Scientist: The target is the Era-type G domain of GTPase Era from Caulobacter vibrioides.

Target sequence: RAGFAAIIGAPNAGKSTLVNRMVGAKVSIVTQKVQTTRFPVRGVAIEGDTQIVLVDTPGIFSPRRRLDRAMVRAAWAGSEEAEATVHLVDVQAELASRADKATPGEYRSAQDVQTIIEGLKAADRKVILALNKIDGIKRDTLLAVAKDFFDTGVYSDVFMISASTGAGVEDLTAKLVSMMPE

Starting minibinder: DHHRRLARAFRRALRALLLALAALFRLNREASDDADDRIGEVVVVMDPYEDEDDDDIYFNFDIRVETNSGRRRPLTASERRFFMRNMRRYQ

Structure prediction before any mutation:
């Protein structure tokens, strides 16, 4: 099995931490002849005989290099063409925002989360939700947040994880493996 | 036109590259007893060229490895042969 998985989310959601834990090696791809372009590949995760290429969001919400966008979309499944897409959410920031006790950065994170959900609804997409940074949060609180997110209709699955400690990451990885084509 | 040929050739090369790199990473993990000597990051520079004998666009690859300990190196000769074999397999 081999395929592509996209990790999307607000800045500071923990995407790099999650990718670092999942991959055996990071991959950076540059071409100087077309324009110096860093393609949105984070690395490759290997679980048994399954290979998962982890990609960033290819500018669906914050495009950076418009000149090469068509090539990037054709070359890999971004969030729109990956076999699996994971929406990573900083649950600490979400809870702080809901309690009206968030820092400005945490409010911006919560706003970015809503922008992503609106984009997913407009695209009629279902993705995997990963609530990150669960450390120290009561289970009942996590379940309530998970239900609120699930009720948006854009999620097919919900995982509760800590990218920094690894909690729940094995279950998320197993789900991604199950979605990779032969 | 030239831009569409370039984009198509790039997509084909990129897919093959990613599959060949994944195979190389698996080989490296099996061959390396010390986790610090395992590949932790790879930077690939892809540069296009045209073969005068046909109209197809091809890519050269310059692959640089950084181990988990931070040591930077090129692919070994055996790693490069394995990588190139897999590149041909997946194209």
């Amino acid at each position: 099995r081999a395929g592509f998985a996209a990790i999307i989310g607000a800045p500071n959601a923990g995407k790099s931490t999650l990718v670092n834990r999942m991959v055996g090696a990071k991959v950076s791809i540059v071409t100087q002849k077309v324009q110096t372009t860093r393609f949105p590949v984070r690395g490759v995760a290997i679980e048994g005989d399954t290979q998962i290429v982890l990609v960033d969001t290819p500018g669906i919400f914050s495009p950076r290099r418009r000149l090469d966008r068509a090539m990037v979309r054709a070359a890999w499944a971004g969030s729109e063409e990956a076999e699996a897409t994971v929406h990573l959410v900083d649950v600490q920031a979400e809870l702080a925002s809901r309690a009206d006790k968030a820092t400005p950065g945490e409010y911006r994170s919560a706003q970015d989360v809503q922008t992503i959900i609106e984009g997913l609804k407009a695209a009629d997409r279902k993705v995997i939700l990963a609530l990150n940074k669960i450390d120290g949060i009561k289970r009942d609180t996590l379940l309530a947040v998970a239900k609120d997110f699930f009720d948006t209709g854009v999620y097919s699955d919900v995982f509760m994880i800590s990218a920094s400690t690894g909690a729940g990451v094995e279950d998320l990885t197993a789900k991604l493996v199950s979605m990779m084509p032969e | 036109d030239h831009h569409r040929r370039l984009a198509r050739a790039f997509r084909r090369a990129l897919r093959a590259l990613l599959l060949a790199l994944a195979a190389l990473f698996r080989l490296n993990r099996e061959a390396s007893d010390d986790a610090d000597d395992r590949i932790g990051e790879v930077v690939v520079v892809m540069d296009p060229y045209e073969d005068e004998d046909d109209d197809d666009i091809y890519f050269n690859f310059d692959i640089r490895v950084e181990t988990n300990s931070g040591r930077r190196r090129p692919l070994t000769a055996s790693e490069r042969r394995f990588f190139m074999r897999n590149m041909r397999r997946y194209q």

All structures and binding outcomes here are computed, not measured.

After F10E and G40A, how well does the first candidate bind?

Colleague: Probably about as well as before, by prediction, so neither mutation is kept. Binder Phe10 rests against target Phe39 and Ala75, while binder Gly40 hydrogen-bonds backbone to backbone with target Lys26. The candidate's placement is uncertain, so contacts cannot explain the tie.

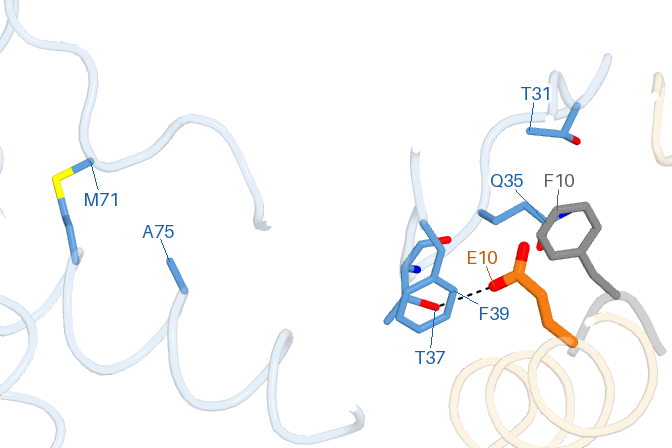
F10E, with the old side chain gray, the new one orange, and target residues including Phe39 and Ala75 blue. Throughout, dashed lines are the polar contacts of just the one model drawn; a bond that most other predictions lack is treated as absent in the text.

Scientist: Would the starting design bind better or worse after I39M and D47E?

Colleague: Neither, it is predicted to be similar, and the starting design stays. Binder Ile39 grazes target Gly24 and Ala25, and binder Asp47 lies against target Lys33. Both mutations conserve side-chain character, which may explain the result, though the new contacts are unclear.

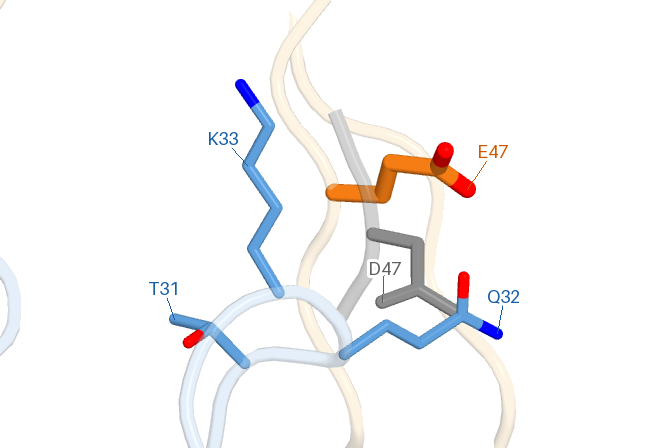
D47E with target Thr31, Gln32 and Lys33.

Scientist: What is the net effect of F10E, D33A and V43H?

Colleague: A net loss in predicted binding, so all are dropped. Besides losing the Phe10 ring, the binder changes Asp33, which has no lasting target contact, and Val43, which brushes target Ser28. No reliable pose emerges to single out a cause.

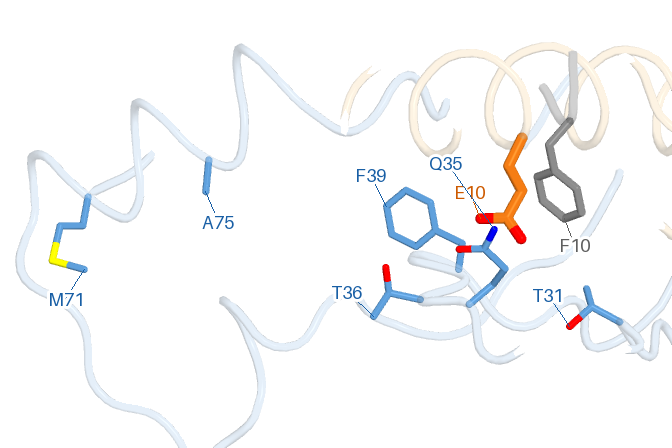
F10E with target Thr31, Phe39, Met71 and Ala75.

Scientist: Do L6Y, A23K and R26A strengthen, weaken or preserve binding?

Colleague: They strengthen it greatly, by prediction, making this the best design so far. All lie in the binder's first helix. Where Leu6 only skims target Met71, Tyr6 leans on target Lys33. Binder Lys23 turns alanine's faint contact with target Gln51 into packing and a hydrogen bond. Binder Ala26 also settles against that glutamine, which the arginine only grazes.

Elsewhere, binder Leu14, Arg15 and Leu19 gain target Phe39, Phe4 and Ala2 respectively, while binder Leu21 loses target Val27. The helix may be seated better, but no single mutation can take the credit.

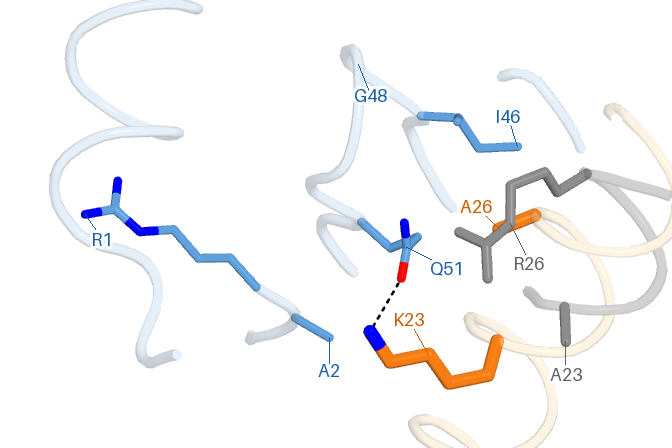
R26A and A23K with target Ala2, Ile46, Gly48 and Gln51.

Scientist: If we add F10I, R29W and V44W, does the binder hold on any differently?

Colleague: Yes, it is predicted to lose much of its hold, so we discard them. In the best design so far, binder Phe10 meets target Thr31 and Phe39, and binder Arg29 lies along target Ile46 and hydrogen-bonds to its backbone. Binder Val44 pairs through its backbone with target Ser28 and Val30. Tryptophan might crowd these paired strands, though the new arrangement is unresolved.

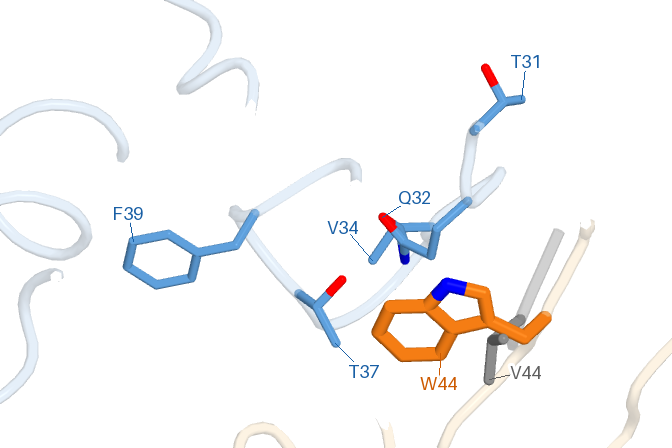
V44W, with the old binder laid onto the new pose, and target Thr31, Gln32 and Phe39.

Scientist: Will G40E, V43M and V44Y let the binder engage more strongly?

Colleague: No, far less strongly in the prediction, and none is kept. All sit on the binder strand that pairs with target Lys26, Ser28 and Val30. Valine favors strand geometry, so replacing Val43 and Val44 with larger residues may disturb the pairing. Without a dependable pose, that remains an inference.

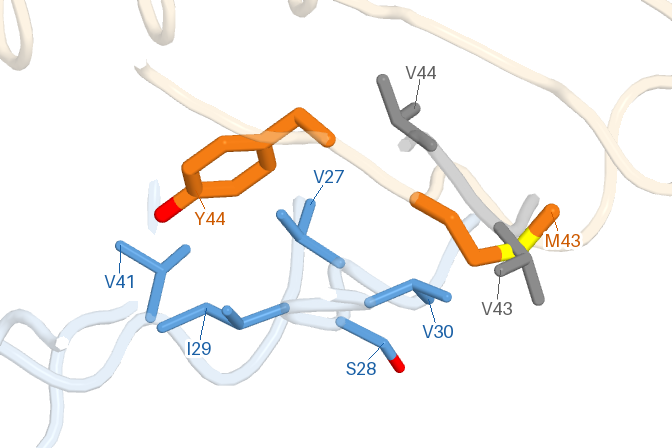
V44Y and V43M with target Val27, Ser28, Ile29 and Val30.

Scientist: After Y6L, R29E and G40P, how well does it bind?

Colleague: Much less well, by prediction, so the best design so far stands. The binder gives up the tyrosine against target Lys33 and the arginine bonded to target Ile46. Proline also restricts the backbone and lacks an amide hydrogen, which could upset pairing with target Lys26. The candidate's position is too uncertain to separate these possibilities.

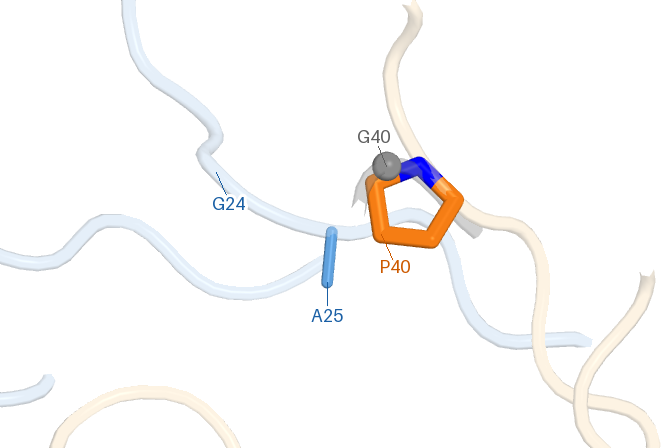
G40P with target Gly24 and Ala25.

Scientist: Would it bind better or worse after G40A, D47T and R71V?

Colleague: Better, as modelled, and all three carry forward. Binder Ala40 keeps the backbone bond to target Lys26, binder Thr47 grazes target Gln32 as the aspartate does, and binder position 71 has no persistent target contact either way. The contacts do not explain the gain. These residues may simply suit the binder's strands better.

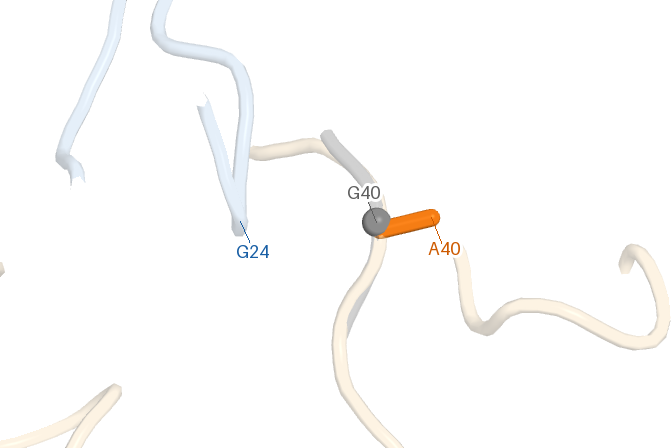
G40A with target Gly24.

Scientist: What is the net effect of Y6E, I39A and V44R on the best design so far?

Colleague: A large loss in predicted binding, so they are set aside. Beforehand, binder Tyr6 meets target Lys33, binder Ile39 skims target Gly24 and Ala25, and binder Val44 touches target Ile29 within the strand pairing. A long, charged arginine may fit poorly there, though no clear pose shows this. Tryptophan, tyrosine and arginine at binder position 44 all accompany large losses, always alongside other mutations.

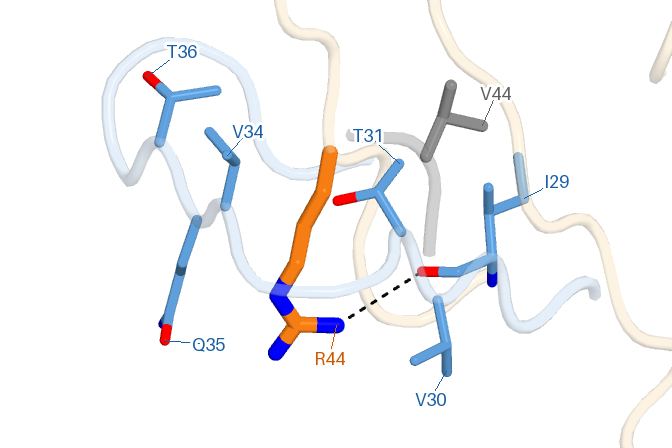
V44R, with the old binder laid onto the new pose, and target Ile29, Val30 and Thr31.

Scientist: What is your best estimate for H3E, R29Q and N68R?

Colleague: They slightly strengthen computed binding and are kept. Binder Gln29 lies against target Ile46 just as the arginine does, suggesting that this contact needs no positive charge. Binder positions 3 and 68 have no stable target partners before or after, so the small gain is unexplained.

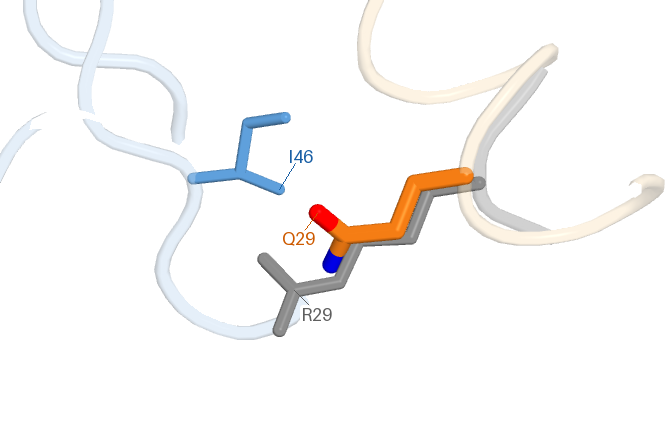
R29Q with target Ile46.

Scientist: If we swap in F25K and M46F, does its hold change?

Colleague: Yes, the predicted hold is far weaker, and neither stays. Binder Phe25 covers a hydrophobic patch of target Ala25, Val27 and Val44, where burying lysine's charge would probably be costly. Binder Met46 rests on target Ile29 and pairs with the backbone of target Val30, and a rigid ring might fit less easily there. With the new pose in doubt, either could be responsible.

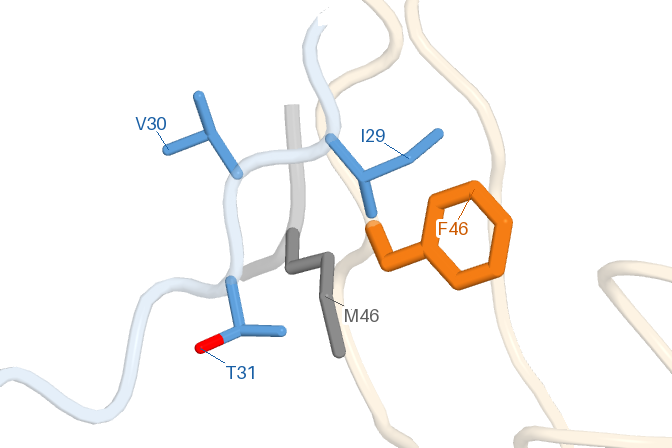
M46F with target Ile29, Val30 and Thr31.

Scientist: Will F10E and F25I let it engage more strongly?

Colleague: Yes, more strongly by prediction, so this becomes the best design so far. Binder Ile25 stays hydrophobic, keeping target Ala25 and Val44 while trading Val27 for Ile46. Binder Glu10 loses the ring's contact with target Phe39 and only brushes target Thr31.

Meanwhile, binder Glu3 gains a salt bridge to target Lys33, and binder Leu17 and Leu18 reach target Ile29. Binder Val44 leaves that isoleucine, and binder Glu41 loses its hydrogen bond to target Ser28. The helix gains may outweigh the strand losses. F10E also appears in an earlier tie and a loss, so its own effect is unknown.

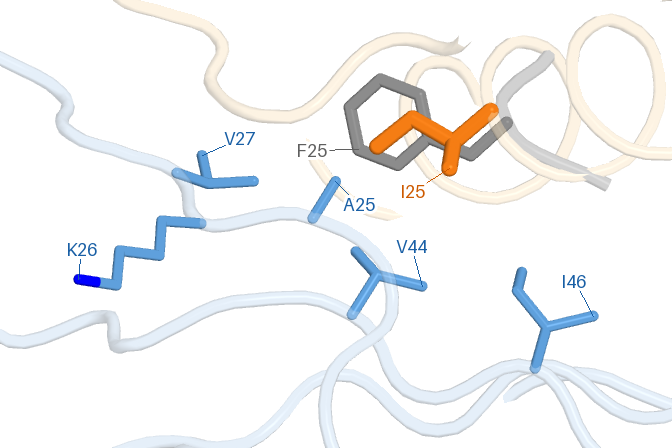
F25I with target Ala25, Val27, Val44 and Ile46.

Scientist: After L14Y and K23S, how well does it bind?

Colleague: Probably about as well, by prediction, so neither is adopted. Binder Leu14 touches target Ile29, Phe39 and Phe61, whereas the tyrosine meets target Ile29 and Arg38 and hydrogen-bonds to the backbones of target Phe39 and Val41. Binder Ser23 loses lysine's hydrogen bond to target Gln51. The binder's Glu3 salt bridge also disappears, and its Arg11 leaves target Phe61 and nears the like-charged target Arg38. Gains and losses plausibly cancel.

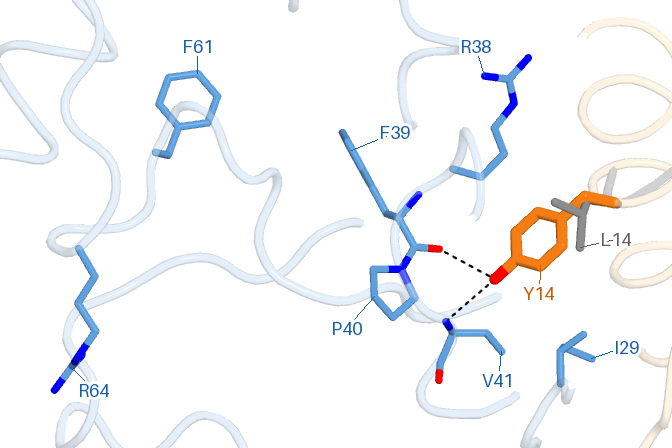
L14Y with target Ile29, Arg38, Phe39, Val41 and Phe61.

Scientist: Would it bind better or worse after R11K, K23Y and I25A?

Colleague: Far worse, as modelled, so they are dropped. Binder Arg11 rests on target Phe61, binder Lys23 bonds to target Gln51, and binder Ile25 covers target Ala25, Val44 and Ile46. Alanine may underfill that patch, and tyrosine may not reproduce lysine's bond, but the candidate cannot be placed reliably.

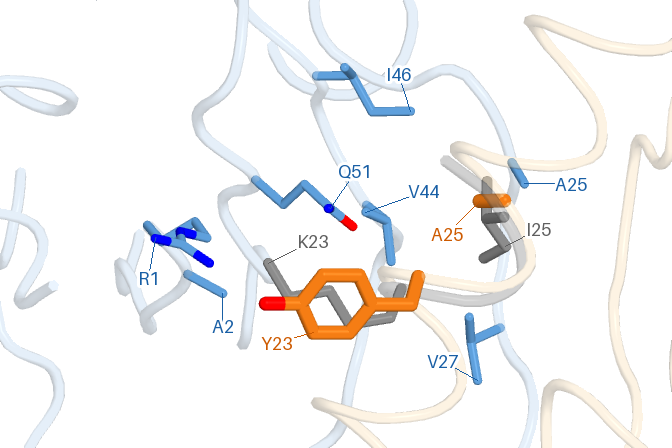
K23Y and I25A with target Ala25, Val44, Ile46 and Gln51.

Scientist: Which design is best overall?

Colleague: The one carrying H3E, L6Y, F10E, A23K, F25I, R26A, R29Q, G40A, D47T, N68R and R71V. It is predicted to bind far better than the start, with a confidently modelled interface.

Final sequence: DHERRYARAERRALRALLLALAKLIALNQEASDDADDRIAEVVVVMTPYEDEDDDDIYFNFDIRVETRSGVRRPLTASERRFFMRNMRRYQ

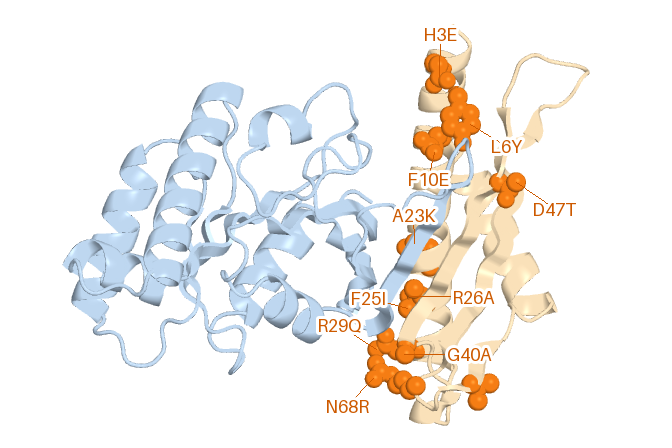
The final complex, with the target pale blue, the binder pale orange and side chains that differ from the start as orange spheres.

Scientist: What does this target want from a binder?

Colleague: The predictions favor a paired strand beside a helix with a hydrophobic face. Binder Ala40, Val42, Val44 and Met46 form backbone hydrogen bonds along target Lys26, Ser28, Val30 and Gln32. The binder's leucines at 14, 17, 18 and 19 cover a nonpolar surface including target Phe4, Ile29, Phe39 and Val41, and its position 25 appears to need a substantial hydrophobic side chain.

Around target Gln51, they favor small binder residues at 22 and 26 and a long hydrogen-bond donor at 23. Binder Glu3 and Tyr6 complement target Lys33, while binder Arg15 pairs with target Glu80.

They argue against bulky residues at binder position 44, proline at 40, and lysine or alanine at 25, although each warning comes from candidates with several mutations.